Researcher: The target is the Pathogenicity locus protein from the Terrabacteria group: MKSELTKIPGIGNNMAEHLIKAGYPTIESLKGKSPDDVYAADCAAQGVIVDRCALYCYRLALHYADHGGQLPPNKQNWWDWKG

The starting minibinder is: GEKKSYLEVTFNEEKVDVEDASYIEVEEDGKTYQMFIAEMSNDPDNKTVTRDGDTAIIRVEVAKEVYEENFKPDFELSEEELEEAGIVVRLVEE

Folding the sequences together gives this model.
């Protein structure tokens, strides 16, 4: 069964597995969370320093989860969330 | 049609851990970094892998400007540090 997390723009199978292993298995589980905390949990679960692009993806993912799948018009791609 | 840009990551599989070719792990100064390859693609699930002996080349289509402006400057290790770890990164247009 394919994870619902892959509905989030920029979240493919690799990032979905990262989120699940980090303790965020569903879009609901992301609501109200901090992207810095999610990234830190990801690094801890993986035991490595995960690519910074994951943090940007998580910023997008949390907004998506908190806003019913809506994203700002100028921030539709994960790289729009760097700053 | 139109010319497309690809990121080619060349590495030695015996020197660098590869779980499923979506990323590689790089050791530098006693720390382990995970470099994502698939996330640099216009389609994160789209990649090809070519092997010749112990050498592997992972190739993903990228938007050149996205890579050069967003991925390349933000990765923790420099191109020189990657080359010291046996990893060569090239941007190719076809």
């Amino acid at each position: 069964m394919k994870s619902e997390l892959t509905k989030i723009p920029g979240i493919g199978n690799n990032m979905a597995e990262h989120l699940i292993k980090a303790g965020y298995p569903t879009i609901e589980s992301l609501k109200g969370k901090s992207p810095d905390d999610v990234y830190a949990a990801d690094c801890a679960a993986q035991g490595v320093i995960v690519d910074r692009c994951a943090l940007y993806c998580y910023r997008l993912a949390l907004h998506y989860a908190d806003h019913g799948g809506q994203l700002p018009p100028n921030k539709q791609n994960w790289w729009d969330w760097k700053g | 049609g139109e010319k497309k840009s690809y990121l080619e990551v060349t590495f030695n599989e015996e020197k660098v851990d590869v779980e499923d070719a979506s990323y590689i792990e790089v050791e530098e100064d006693g720390k382990t970094y995970q470099m994502f390859i698939a996330e640099m693609s216009n389609d994160p699930d789209n990649k090809t892998v070519t092997r010749d002996g112990d050498t592997a080349i992972i190739r993903v289509e990228v938007a050149k400007e996205v890579y050069e402006e967003n991925f390349k400057p933000d990765f923790e290790l420099s191109e020189e540090e990657l080359e010291e770890a046996g990893i060569v990164v090239r941007l190719v247009e076809e």

Modeller: Structures and outcomes here are computed rather than measured, so every effect on binding is a prediction.

Researcher: Binder Gln34 hydrogen-bonds to target His18, rests on Val48 and pairs its backbone with Ile49 and Asp51. What does Q34S do?

Modeller: It ranks worse than the start, which remains the baseline. No reliable pose emerges, but serine may be too short to reach target His18 or cover Val48.

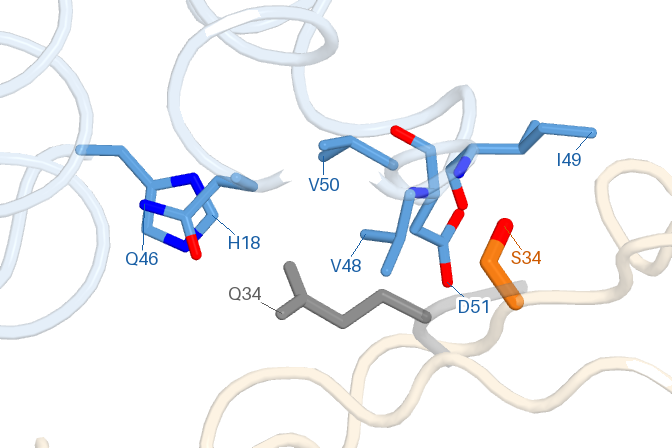
Q34S is overlaid on the earlier pose, with the old side chain gray, the new one orange and target residues, including His18 and Val48, blue. Only one of the repeated predictions is pictured each time, with dashes for its possible hydrogen bonds; only those that persist from model to model count as bonds in the text.

Researcher: What about Y33V/Q34H? Binder Tyr33, on the same strand, lies against target Ile49.

Modeller: The calculation disfavors it and leaves its placement uncertain. Valine may cover target Ile49 less well, though the edits are not separated.

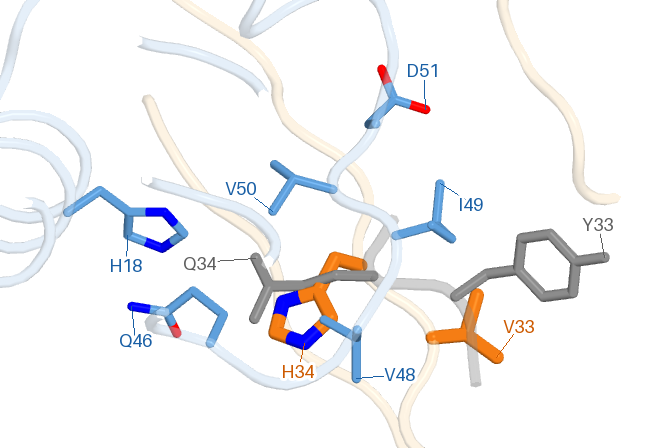
Y33V/Q34H is shown with target His18, Val48 and Ile49.

Researcher: E39K reverses a charge in a binder loop, where Glu39 touches target Met15 and Cys53.

Modeller: That is a predicted loss. With no dependable pose, the contacts cannot explain it.

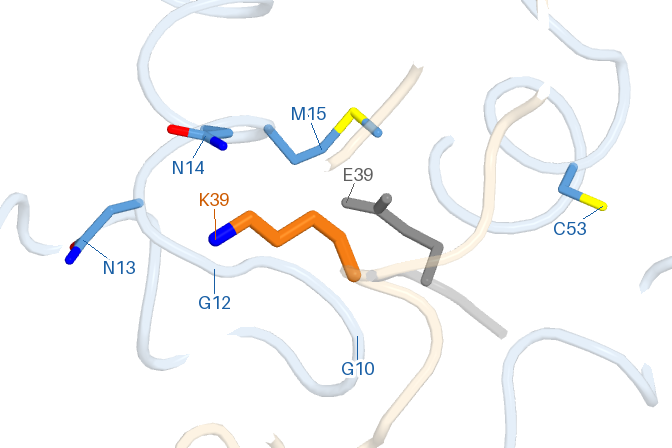
E39K is shown with target Asn14, Met15 and Cys53.

Researcher: E2A/Q34H pairs the strand histidine with an edit at binder Glu2, which has no stable target contact.

Modeller: The variant ranks worse and finds no clear placement. Position 34 is the likelier cause, since it sits at the interface.

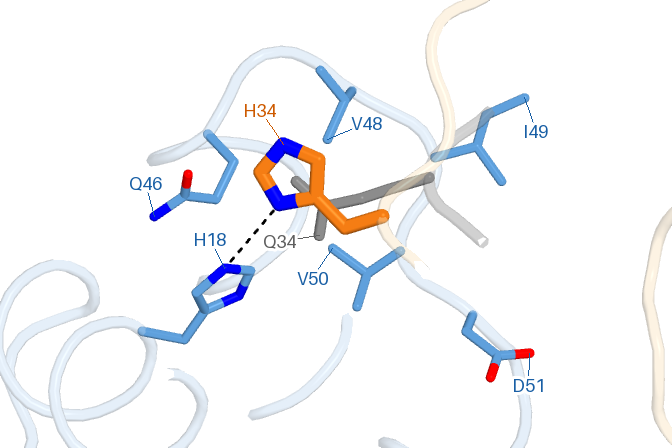
Q34H appears beside target His18, Gln46 and Val48.

Researcher: How does E39D fare, shortening the acidic side chain beside target Met15 and Cys53?

Modeller: It is disfavored, with no trustworthy pose. Aspartate keeps the charge, so glutamate's length may matter as well.

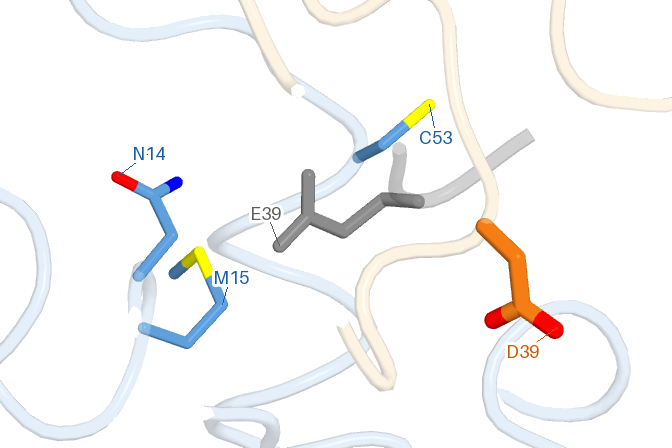
E39D is shown with target Asn14, Met15 and Cys53.

Researcher: And Q34H/N70V/F71Y? In the binder's first helix, Asn70 touches target Trp79 and Lys82, while Phe71 meets target Trp78.

Modeller: It ranks about level, so the baseline stays. In a shifted pose, binder His34 keeps the backbone pairing but lacks the bond to target His18. Binder Val70 meets target Tyr56, Trp78 and Lys82, and binder Tyr71 meets target Cys53 and Trp78. These helix contacts may offset a cost of Q34H.

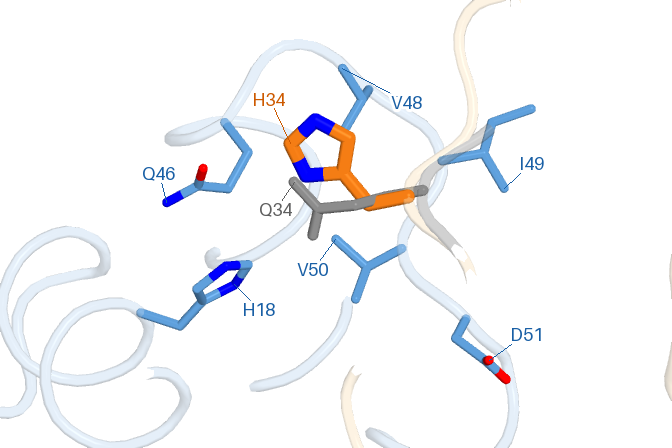
Q34H is drawn with target His18, Val48, Ile49 and Asp51.

Researcher: In E25Y/D74M, binder Glu25 only grazes target Val48, while binder Asp74 hydrogen-bonds to target Tyr56 and forms a salt bridge with Lys82.

Modeller: The modelled interface deteriorates, and the pose is unresolved. Methionine cannot replace those polar bonds, but the bulky tyrosine could also be responsible.

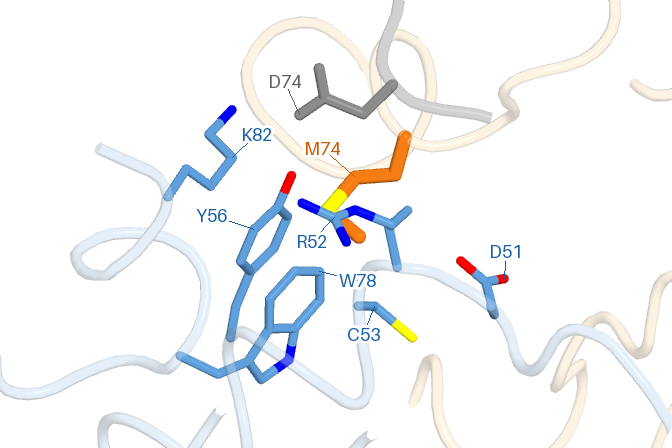
D74M is shown with target Tyr56 and Lys82.

Researcher: Q34S/D74W/E76K revisits two positions and adds binder Glu76, a loop residue that brushes target Arg52.

Modeller: It ranks worse, without a reliable placement. Q34S is already disfavored alone, so the other edits cannot be judged.

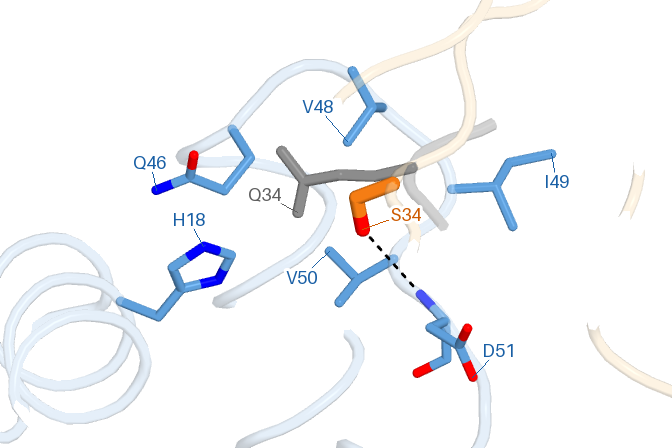
Q34S appears with target His18, Val48 and Ile49.

Researcher: N70H/F71M/F75Y changes the helix facing target Trp78, Trp79 and Lys82, including binder Phe75, which just reaches target Asp51.

Modeller: This is a predicted gain and becomes the baseline. Binder His70 lies against both tryptophans and makes a backbone hydrogen bond with target Lys82. Binder Met71 retains target Trp78, while Tyr75 has no lasting contact. Elsewhere, binder Met40 gains target Met15, Cys53 and Cys57, though binder Ser22 and Phe36 give up some packing. Broader nonpolar burial may explain the result, but no single edit can be credited.

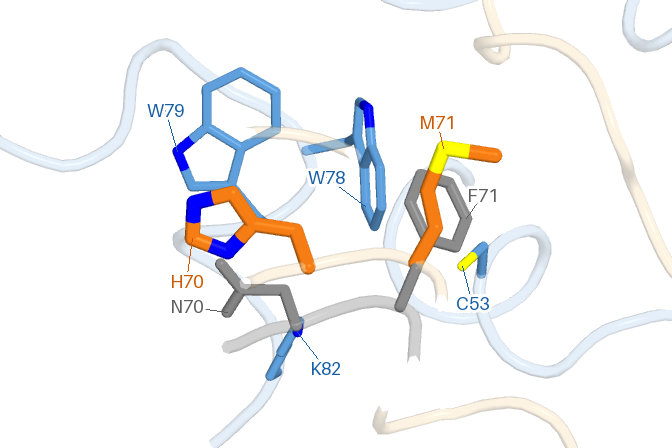
N70H/F71M is shown with target Trp78, Trp79 and Lys82.

Researcher: What of F36R/H70W? Besides that histidine, it replaces binder Phe36, which sits among target Met15, Val50, Asp51 and Ala54.

Modeller: The calculation strongly disfavors it and gives no credible pose. Burying a charge in that largely nonpolar patch is probably costly, and the new tryptophan may add crowding.

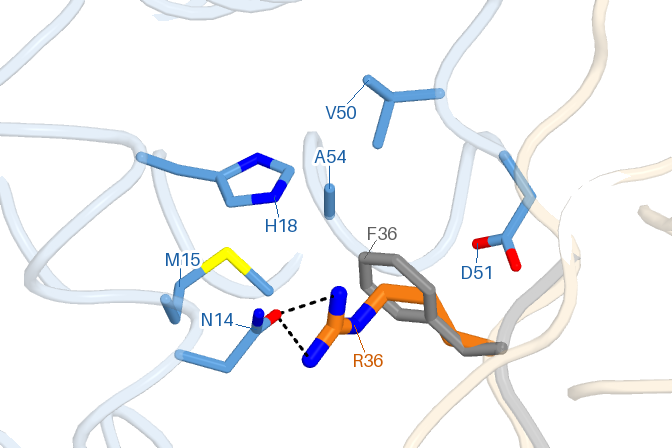
F36R is drawn with target Met15, His18, Val50 and Ala54.

Researcher: Consider Y33L/M35R/E39Q. Binder Tyr33 rests on target Ile49, binder Met35 skims target Asp51, and binder Glu39 has no persistent contact in this baseline.

Modeller: It brings a large predicted loss. The placement is uncertain, so a disturbed pairing strand is only a guess.

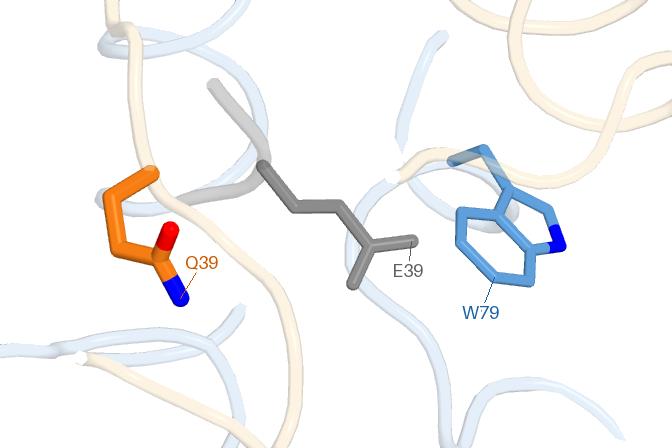
E39Q is overlaid on the earlier pose with target Trp79.

Researcher: And Y23K/D74S? Binder Tyr23 grazes target Asn14, and binder Asp74 still has its salt bridge to target Lys82.

Modeller: The modelled interface improves, making this the baseline. Binder Lys23 takes over the hydrogen bond to target His18 from binder Gln34. Binder Ser74 bonds to target Asp51 and touches Arg52 and Cys53. Target Lys82 gains hydrogen bonds with binder Glu69 and His70, which may compensate for the salt bridge.

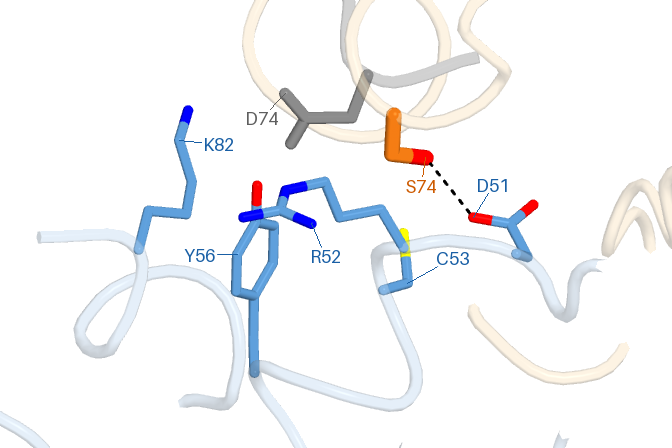
D74S is shown with target Asp51, Arg52, Cys53 and Lys82.

Researcher: K31F/T32M/Y33L rewrites part of the strand. Binder Lys31 and Tyr33 touch target Ile49, while binder Thr32 pairs with its backbone and rests on target Val48.

Modeller: It ranks far worse, with no settled pose. Both variants containing Y33L fare badly, suggesting the ring matters, though neither isolates it.

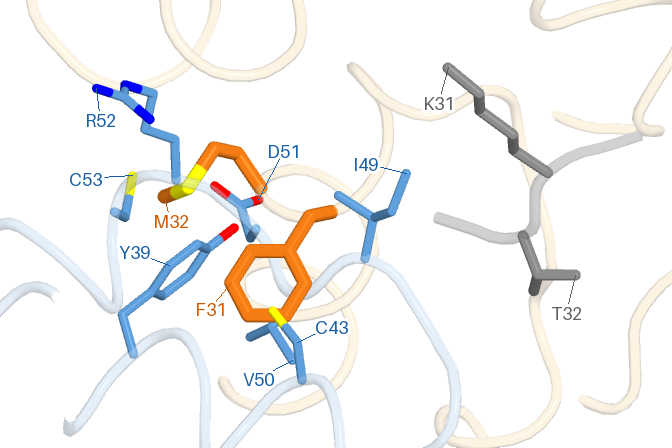
K31F/T32M is overlaid on the earlier pose with target Ile49 and Val50.

Researcher: What does M40F do? Binder Met40 reaches from its loop to target Met15, Cys53, Cys57 and Trp78.

Modeller: The calculation favors it, and it joins the baseline. Binder Phe40 touches the same residues, although binder Gln34 loses a hydrogen bond to target Gln46. The larger, stiffer ring probably fills this hydrophobic patch more fully.

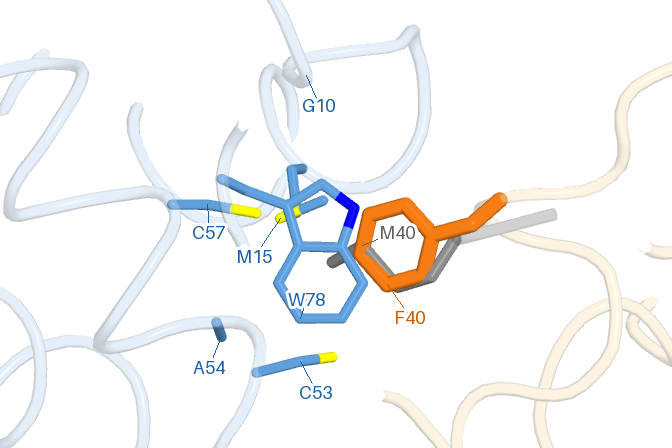
M40F appears with target Met15, Cys53, Cys57 and Trp78.

Researcher: In E2S/Y6F/E25S, binder Glu2 and Tyr6 lack stable target contacts, and binder Glu25 only brushes target Val48.

Modeller: The variant ranks better and is the new baseline. None of the new residues holds a target contact, so the interface offers no explanation.

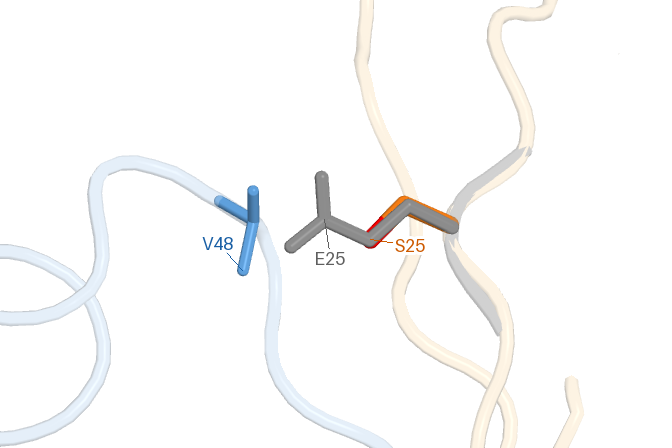
E25S is shown with target Val48.

Researcher: How about F36I/E76I? Binder Phe36 now touches target Met15, His18, Val50, Asp51, Cys53 and Ala54, and binder Glu76 forms a salt bridge with target Arg52.

Modeller: The modelled interface deteriorates sharply. Binder Ile36 keeps the backbone bond to target Asp51 but misses His18, Val50 and Ala54. Binder Ile76 still touches target Arg52 without pairing charges. Either loss could contribute, and new contacts from binder Gln34 and Phe40 apparently do not compensate.

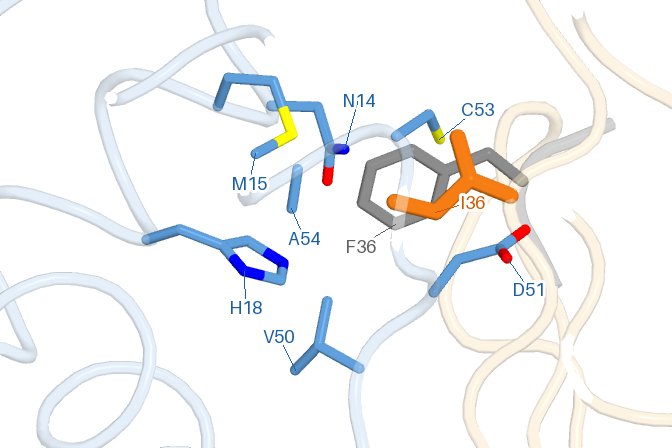
F36I is drawn with target Met15, His18, Val50 and Ala54.

Researcher: E83K reverses a charge in the binder's second helix, where Glu83 has no lasting target contact.

Modeller: The ranking is essentially unchanged, and the edit is not kept. Binder Lys83 does not engage the target either, which probably explains that.

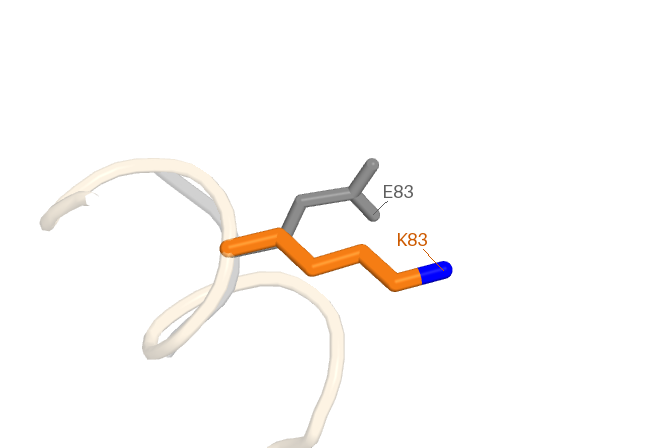
E83K is shown with no target residue near enough to draw.

Researcher: And S22G/M35L/N42P? Binder Ser22 and Asn42 have no stable target contact here, and binder Met35 skims target Asp51.

Modeller: It is a predicted gain and becomes the baseline. Binder Leu35 still only skims target Asp51, binder Gly22 and Pro42 add no steady contact, and binder Ser74 loses its bond to that aspartate. The contacts do not explain the gain, though proline might stiffen its loop.

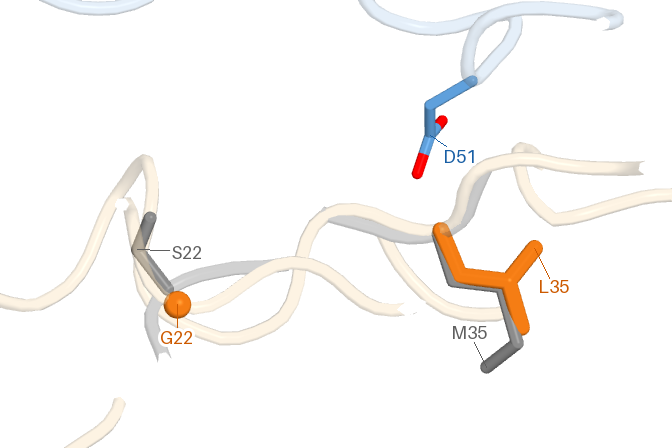
S22G/M35L is shown with target Asp51.

Researcher: Which design is best overall?

Modeller: That baseline, which ranks far better than the start and has a confidently predicted interface. It carries E2S/Y6F/S22G/Y23K/E25S/M35L/M40F/N42P/N70H/F71M/D74S/F75Y: GSKKSFLEVTFNEEKVDVEDAGKISVEEDGKTYQLFIAEFSPDPDNKTVTRDGDTAIIRVEVAKEVYEEHMKPSYELSEEELEEAGIVVRLVEE

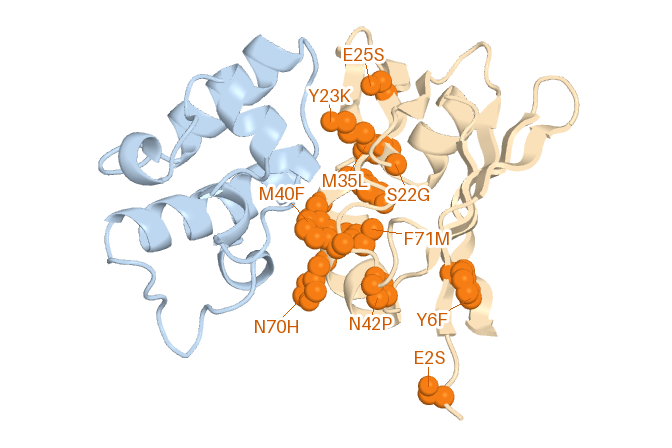
The final complex has the target in pale blue, the binder in pale orange and the side chains that differ from the start as orange spheres.

Researcher: What does this target want from a binder?

Modeller: The predictions favor a strand whose Thr32 and Gln34 pair with the backbone at target Ile49 and Asp51, with binder Lys31 and Tyr33 covering that isoleucine. They favor aromatic rings at binder positions 36 and 40, over the nonpolar patch around target Met15 and Cys53. Alongside, a binder helix sets His70 against target Trp78, Trp79 and Lys82, Val66 against Trp79, and small Ser74 against Cys53. Polar contacts complete the site: binder Lys23 with target Asn14 and His18, binder Glu39 with target Asn14, and binder Glu76 with target Arg52.

On the binder, the predictions argue against serine at 34 and lysine or aspartate at 39. Less certainly, because the edits come in groups, they also disfavor replacing Phe36 or Tyr33, putting bulk at 74, or removing the acid at 76.